Minibinder variants against a bacterial 4'-phosphopantetheinyl transferase domain-containing protein

The target was a bacterial 4'-phosphopantetheinyl transferase domain-containing protein: MRKTEEIQLCYADLRGLAHRLEAFRALLSPDEAARAARFATEELRTRCALRRGLLRHLLGRVTGRDPATLAFAYGPMGKPFLPGGPAFNLADCKDHVLIAIAPCATVELGVDVERLRRLPDAAGIAERFFAPEERDAFAALPDALRDEAFLNGWTRKEAFIKATGQGLSTPLDRFAVELTPGRPARLLSLDGALEAGDATDWSLFDLRPAPGLVGALAVRGDGWRPVFRPLDETFSA

The starting minibinder was: MTAFEEKLEKYYELRFALFLLSEISAEEFVEDIRFLFEDMISGTKSEKNKQLLRDTFEKLSKDLIKYAKRNGLNR

The two are predicted to dock like this:
Amino acid sequence: MRKTEEIQLCYADLRGLAHRLEAFRALLSPDEAARAARFATEELRTRCALRRGLLRHLLGRVTGRDPATLAFAYGPMGKPFLPGGPAFNLADCKDHVLIAIAPCATVELGVDVERLRRLPDAAGIAERFFAPEERDAFAALPDALRDEAFLNGWTRKEAFIKATGQGLSTPLDRFAVELTPGRPARLLSLDGALEAGDATDWSLFDLRPAPGLVGALAVRGDGWRPVFRPLDETFSA
Amino acid sequence: MTAFEEKLEKYYELRFALFLLSEISAEEFVEDIRFLFEDMISGTKSEKNKQLLRDTFEKLSKDLIKYAKRNGLNR
């Protein structure tokens, strides 16, 4: 069925949502409003409120529930979820926000997004954190491809880690993703000790939400279809 | 060293690497990770492990700000 095959994606630039700030602030729980208020600058407070308000808005539309009444719970490593609601995940990079919403609660998914840019520290980070086969692939690339390859690898690994919900428990060097530009995103290997199944149990997707952005979706299972939906068009249940 | 302590050391290193990738100030990054650590602390039952999380956050926060100052990363 169509809905059981779709992962709905929303990309937003929060700078384009300034006109919705008061409406989104009104959706926040007292705890969320207090957390937003703790940021030092109005820019940061606004970004925090818009991100959480946007999430509540979309989940409200998908569930048919009042977005202000949604009660989030949290996994042991801080991953938010909605009891009785669809699985979801949010990533941000400054003002860029990417939200994925699954058709049901049992879907294991994660998203990540980064801005394409020069990354002089990438080689050192790859050497410290990436799996051996990722390090070999990265080192074999011409310099011109290394920034994008690093961000492919990083966003795909982060999306996978978020999909498992294990945070601290998931060493980055115990699984490998395809990072070479031009090749399809996929999980190449997965250490059985991570208790996340086999690499072939997972689907990875390269996402290009907007010009200059690199993103990824990780979701357990096959047959999934990522679908971008505009904010004001319906995310369906 | 316990398994939790080993995971927490790797988490420290990961958060530092994420700062190096970020385009935000050390102060802004520290506020983002404060919320992450608060959430982890509230989800943790062991008082020993709660204290390890607090100590790690304080060390990471100090190290990030010191690194940013030293390297001219006052964004």

All structures here were computer models, and every effect on binding was predicted from them rather than measured.

The first candidate put tyrosine in place of Lys10, a residue on the binder's first helix with no steady target contact. Its predicted affinity came out ahead of the start, making it the running best. The tyrosine lay against target Phe129 and Pro171 and hydrogen-bonded to the backbone of Leu172. A ring tipped with a hydroxyl probably suited this nonpolar patch with exposed backbone beside it.

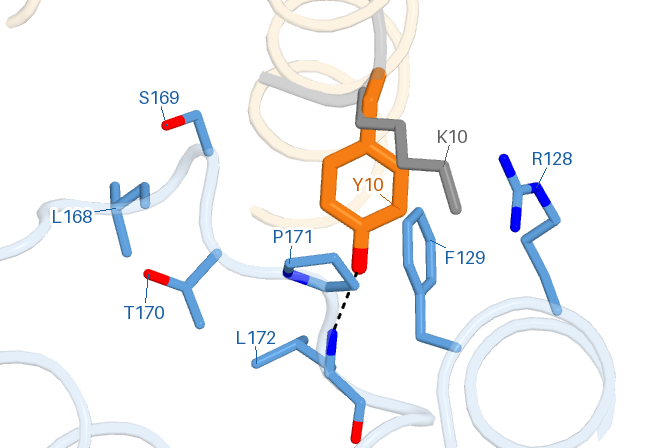
Tyrosine (orange) in place of binder Lys10 (gray), with target residues including Phe129, Pro171 and Leu172 in blue. In every panel, a dashed line is a polar contact in that particular model; the text follows the consensus of the predictions, so the two can differ.

Next came glycine in place of Asp39, on the second helix, where the aspartate formed a salt bridge with target Arg35. The binder's modelled hold was essentially unchanged, and the running best stood. Glycine only grazed target Tyr74 and Gly78, so the lost bridge seemed to have been worth little.

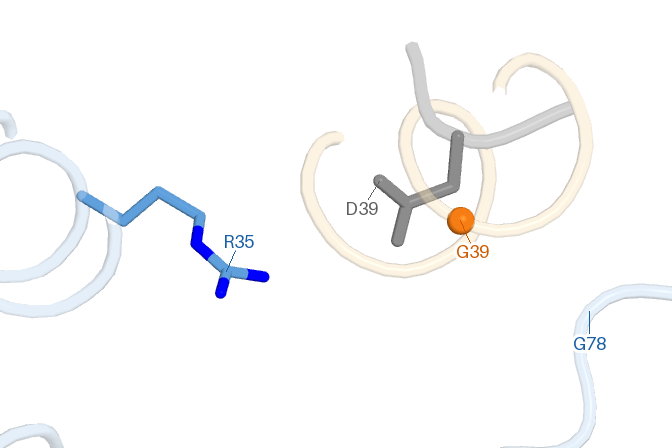
Glycine in place of binder Asp39, with target Arg35 and Gly78.

Leucine in place of Lys7 came together with tyrosine in place of Leu21. Lys7 had only brushed target Ser169, whereas Leu21 nestled against target Ile125, Phe150 and Trp154 and made a backbone hydrogen bond to Arg117. The pair was predicted to hurt binding and was dropped. Leu7 met target Ser169, but the binder shifted, and Tyr21 lay against target Asp121 and Ile125, without the leucine's aromatic partners or hydrogen bond. The tyrosine may have been too bulky, though neither substitution was tested alone.

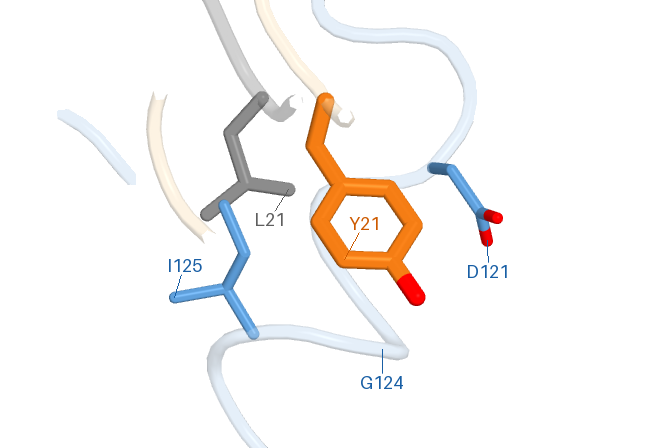
Tyrosine in place of binder Leu21, with the two binders overlaid beside target Asp121, Gly124 and Ile125.

Another candidate had arginine in place of Lys7, the lysine that skimmed target Ser169. Its computed affinity, set against the running best, came out about even, and lysine stayed. Arginine rested more fully on Ser169, but exchanging one long positive side chain for another apparently added little.

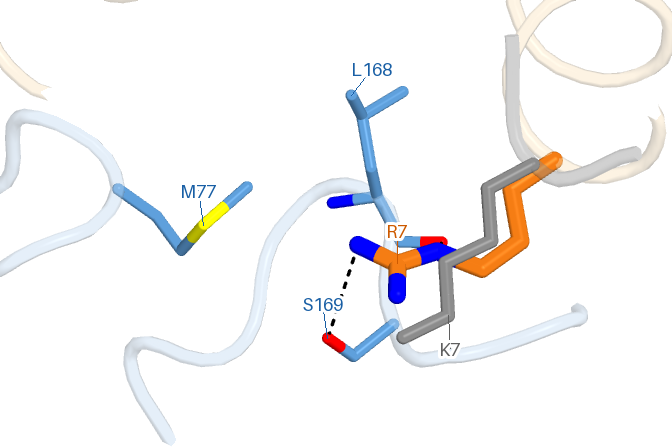
Arginine in place of binder Lys7, with target Met77, Leu168 and Ser169.

Arginine in place of Leu18 was paired with histidine in place of Gly43. The leucine, on the first helix, touched target Trp154; the glycine, on the second, had no steady partner. The predicted hold was stronger, and this became the running best. Arg18 kept the Trp154 contact and added a salt bridge to target Glu158, while His43 met target Pro76 and hydrogen-bonded to the backbone of Tyr74. Either new polar link, or both, could explain the gain.

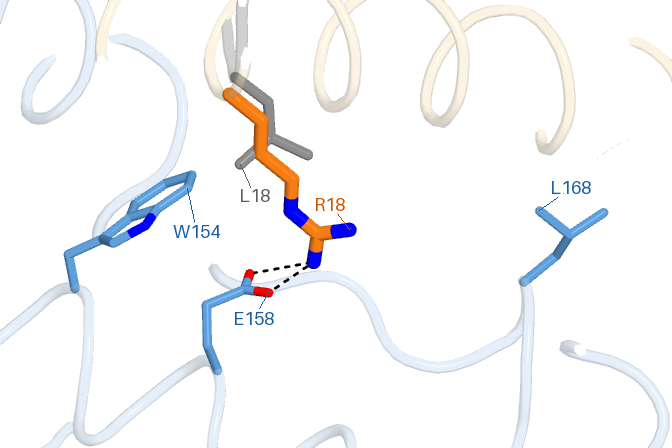
Arginine in place of binder Leu18, with target Trp154, Glu158 and Leu168.

Then came isoleucine in place of Tyr11, which lay against target Met77 and Leu168. The substitution was roughly neutral for predicted binding and was not kept. Isoleucine touched target Leu168 and Ser169, suggesting that a smaller nonpolar side chain could do the ring's job.

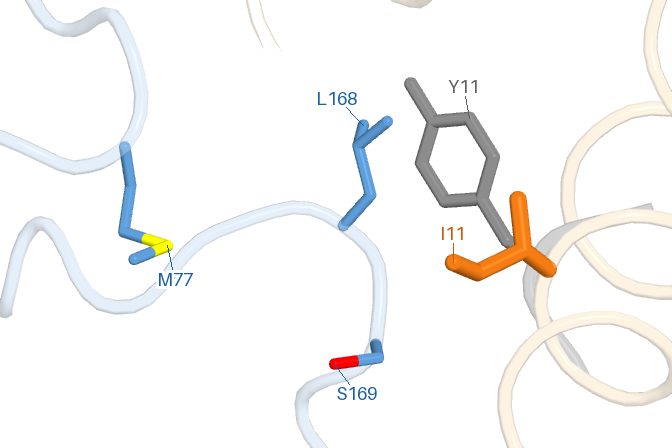
Isoleucine in place of binder Tyr11, with target Met77, Leu168 and Ser169.

Lysine in place of Leu21 altered the residue seated among target Ile125, Phe150 and Trp154. Predicted affinity came out far behind the running best. The lysine kept the backbone hydrogen bond to target Arg117, still touched Trp154 and even formed a salt bridge with Glu114, but it lost Ile125 and Phe150. The bridge probably could not repay the cost of putting a charge into a greasy pocket.

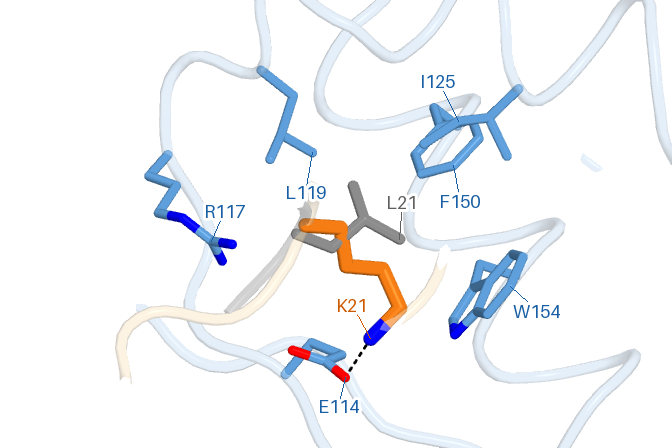
Lysine in place of binder Leu21, with target Glu114, Arg117, Ile125, Phe150 and Trp154.

Isoleucine in place of Tyr10 removed the side chain that met target Phe129, Pro171 and the Leu172 backbone. The modelled hold was weaker, so tyrosine stayed. Like the original lysine, isoleucine made no lasting contact. Being nonpolar was apparently not enough without the tyrosine's reach or hydroxyl.

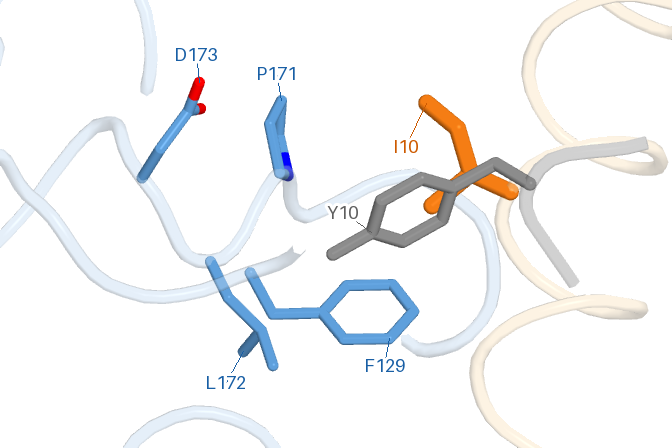
Isoleucine in place of binder Tyr10, with target Phe129, Pro171 and Leu172.

The next candidate combined glutamate in place of Leu14 with proline in place of Leu20. Leu14 had touched target Phe129 and Trp154, and Leu20 target Asp121. The pair was predicted to hurt binding badly and was set aside. Glu14 still met Phe129 but sat near the like charge of target Glu158, and Pro20 scarcely reached target Arg117. Repulsion, lost packing and proline's strain on a helix were all plausible causes.

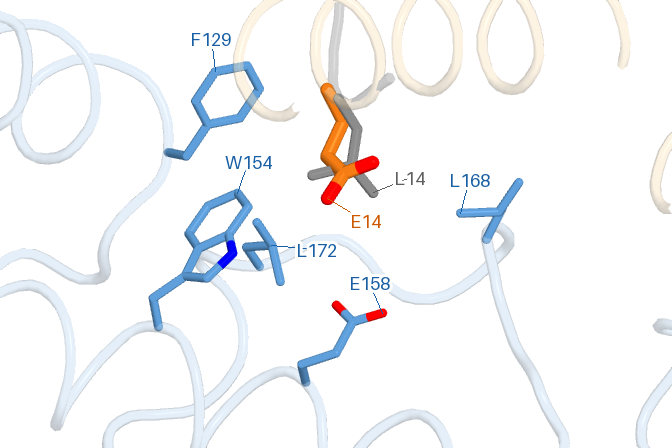
Glutamate in place of binder Leu14, with target Phe129, Trp154 and Glu158.

Near the beginning of the first helix came serine in place of Phe4, which only glanced off target Leu168. Computed affinity came out behind the running best. Serine had no steady partner, but losing so slight a contact did not readily explain the result.

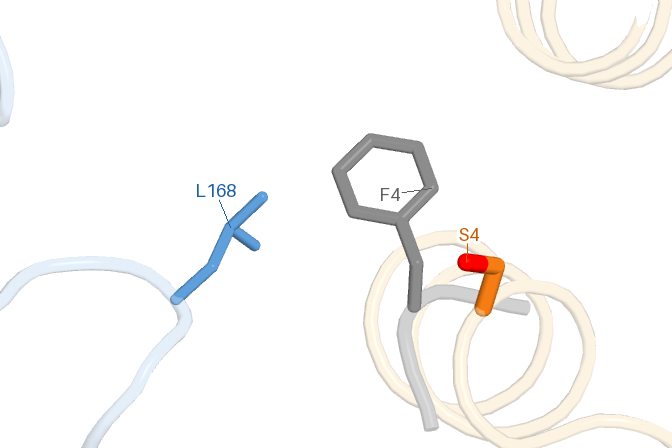
Serine in place of binder Phe4, with target Leu168.

Glutamine in place of Glu23 was tried with tyrosine in place of Phe35. From the binder's loop, Glu23 lay against target Arg115 and Arg117, forming a salt bridge with the former. Phe35, on the second helix, touched target Arg35, Arg38 and Phe39. The predicted hold was weaker, and neither was kept. Gln23 traded the bridge for a hydrogen bond, while Tyr35 retained the ring's contacts and added hydrogen bonds to target Arg38 and the Arg35 backbone. The lost charge was a possible cause, though this pair could not establish it.

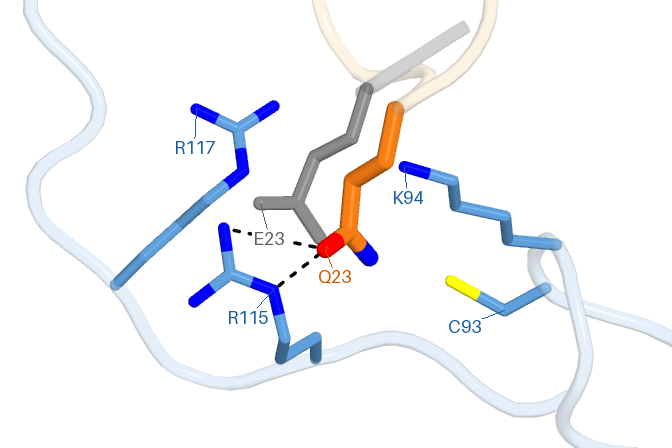
Glutamine in place of binder Glu23, with target Lys94, Arg115 and Arg117.

Glutamine in place of Glu23, the partner of target Arg115, then appeared alone. It too was predicted to hurt binding, and glutamate stayed. Glutamine again hydrogen-bonded to Arg115 and touched target Arg117. Since the two side chains have nearly the same shape, the negative charge was probably what mattered beside these arginines.

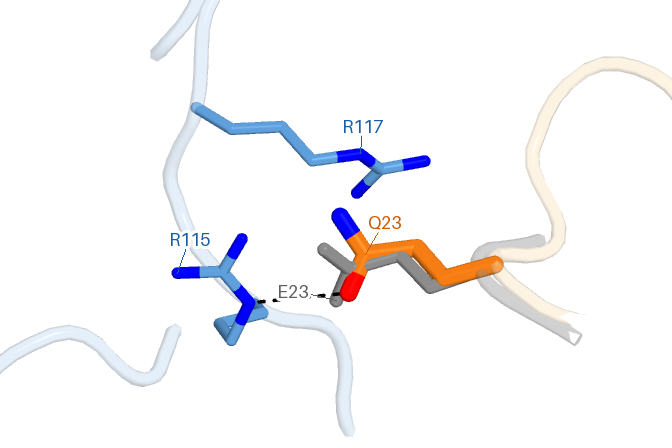
Glutamine in place of binder Glu23, with target Arg115 and Arg117.

Back on the first helix came leucine in place of Arg15, which had no consistent target contact. Predicted affinity came out ahead, and this candidate became the running best. The leucine settled against target Leu168, as did the neighbouring binder Leu14. A more continuous nonpolar surface around that target loop residue was the likely benefit.

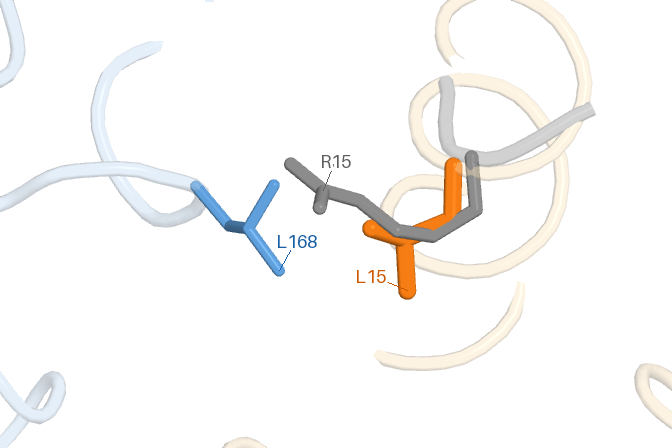
Leucine in place of binder Arg15, with target Leu168.

Glutamate in place of Phe35 took away the ring lying against target Arg35, Arg38 and Phe39. The modelled hold was about the same, and the running best stood. Of those partners glutamate kept only Arg35, now with a salt bridge, which may have offset the lost packing.

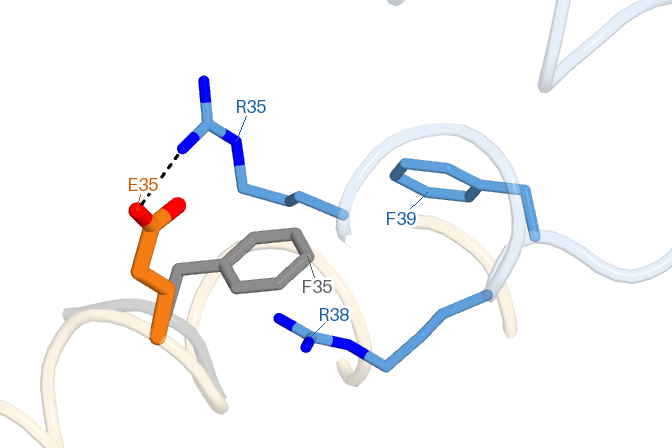
Glutamate in place of binder Phe35, with target Arg35, Arg38 and Phe39.

Lysine in place of Arg18 came with arginine in place of Glu28. Arg18 touched target Trp154 and paired with Glu158; Glu28, on the second helix, touched target Leu44 and paired with Arg47. The combination was predicted to hurt binding severely and was dropped. Lys18 preserved both of its position's contacts, whereas Arg28, still on Leu44, brought a positive charge up to Arg47. Turning attraction into repulsion seemed the likelier cause, although it was not isolated.

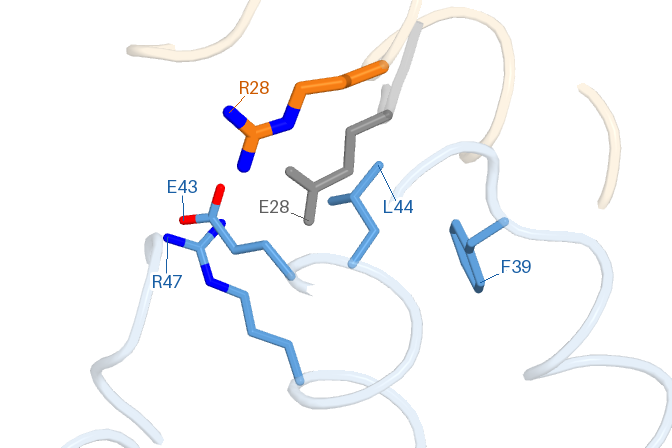
Arginine in place of binder Glu28, with target Phe39, Leu44 and Arg47.

Lysine in place of Glu13 reversed a charge on the first helix that formed a salt bridge with target Arg128. Computed affinity came out about even, and glutamate stayed. Lysine lay along target Arg128 and Phe129, so its hydrocarbon stem perhaps made up for the missing bridge.

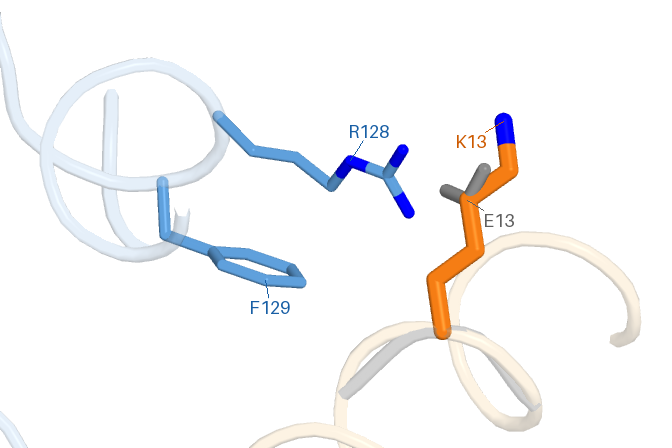
Lysine in place of binder Glu13, with target Arg128 and Phe129.

Aspartate in place of Phe35 again removed the ring beside target Arg35, Arg38 and Phe39. The predicted hold was essentially unchanged, and phenylalanine remained. Aspartate formed salt bridges with both arginines, suggesting, as glutamate had, that charge pairing could stand in for packing here.

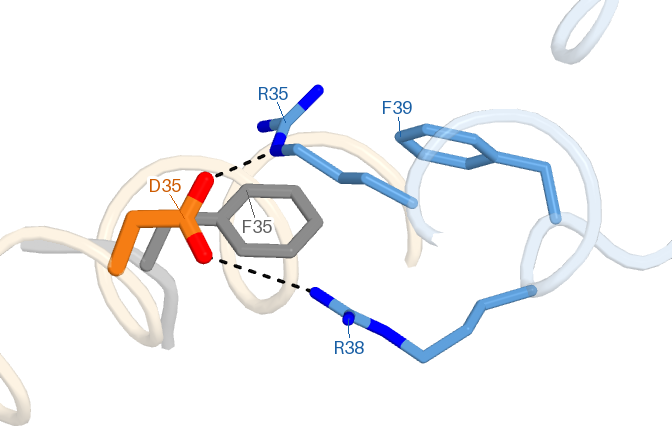
Aspartate in place of binder Phe35, with target Arg35, Arg38 and Phe39.

Isoleucine in place of Tyr11 returned alongside isoleucine in place of Asp39. In the running best, Tyr11 touched target Met77, Leu168 and Ser169, and Asp39 rested on target Gly78. The pair was predicted to help binding, and both were kept. Ile11 held on to Leu168, while Ile39 covered target Tyr74 as well as Gly78. Because Ile11 alone had been neutral, the added packing at position 39 was the likelier source, though that earlier comparison lacked binder Leu15 and the substitutions may have cooperated.

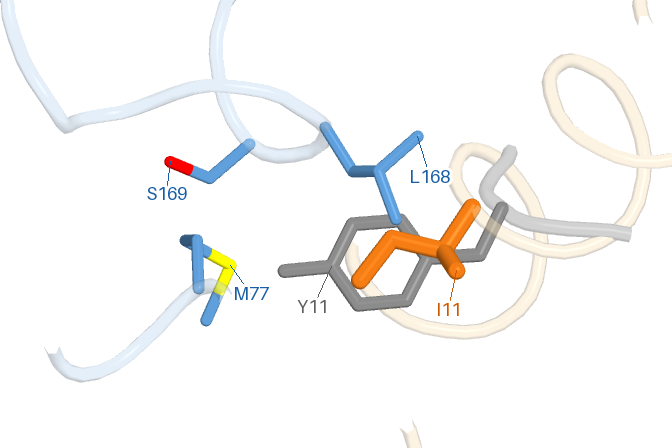
Isoleucine in place of binder Tyr11, with target Met77, Leu168 and Ser169.

That candidate was the best overall, with a confidently modelled interface and predicted binding far better than the start. It carried Tyr10, Ile11, Leu15, Arg18, Ile39 and His43, and its sequence was: MTAFEEKLEYIYELLFARFLLSEISAEEFVEDIRFLFEIMISHTKSEKNKQLLRDTFEKLSKDLIKYAKRNGLNR

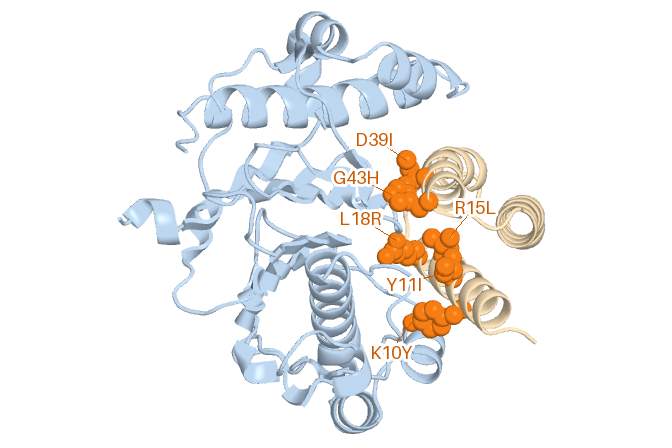
The final complex, with the target pale blue, the binder pale orange and the side chains that differ from the start as orange spheres.

What, then, did this target want from a binder? The predictions favored a largely nonpolar face on the first helix. Binder Leu21 fitted against target Ile125, Phe150 and Trp154, while binder Ile11, Leu14 and Leu15 gathered around target Leu168. Position 10 did best with tyrosine, which reached both target Phe129 and the nearby loop backbone. Arg18, paired with target Glu158, and Ile39 and His43, both beside target Tyr74, were also favored, though each arrived in a double substitution.

Along the binder's loop and second helix, the predictions favored a negative charge at position 23, facing target Arg115, and probably at 28, facing target Arg47. Position 35 accepted phenylalanine or either acid, position 13 either charge, and position 7 lysine or arginine. The models argued against lysine at 21, isoleucine at 10, glutamine at 23 and, for unclear reasons, serine at 4. On the less certain evidence of paired substitutions, they also argued against tyrosine at 21, an acid at 14, proline at 20 and a positive charge at 28.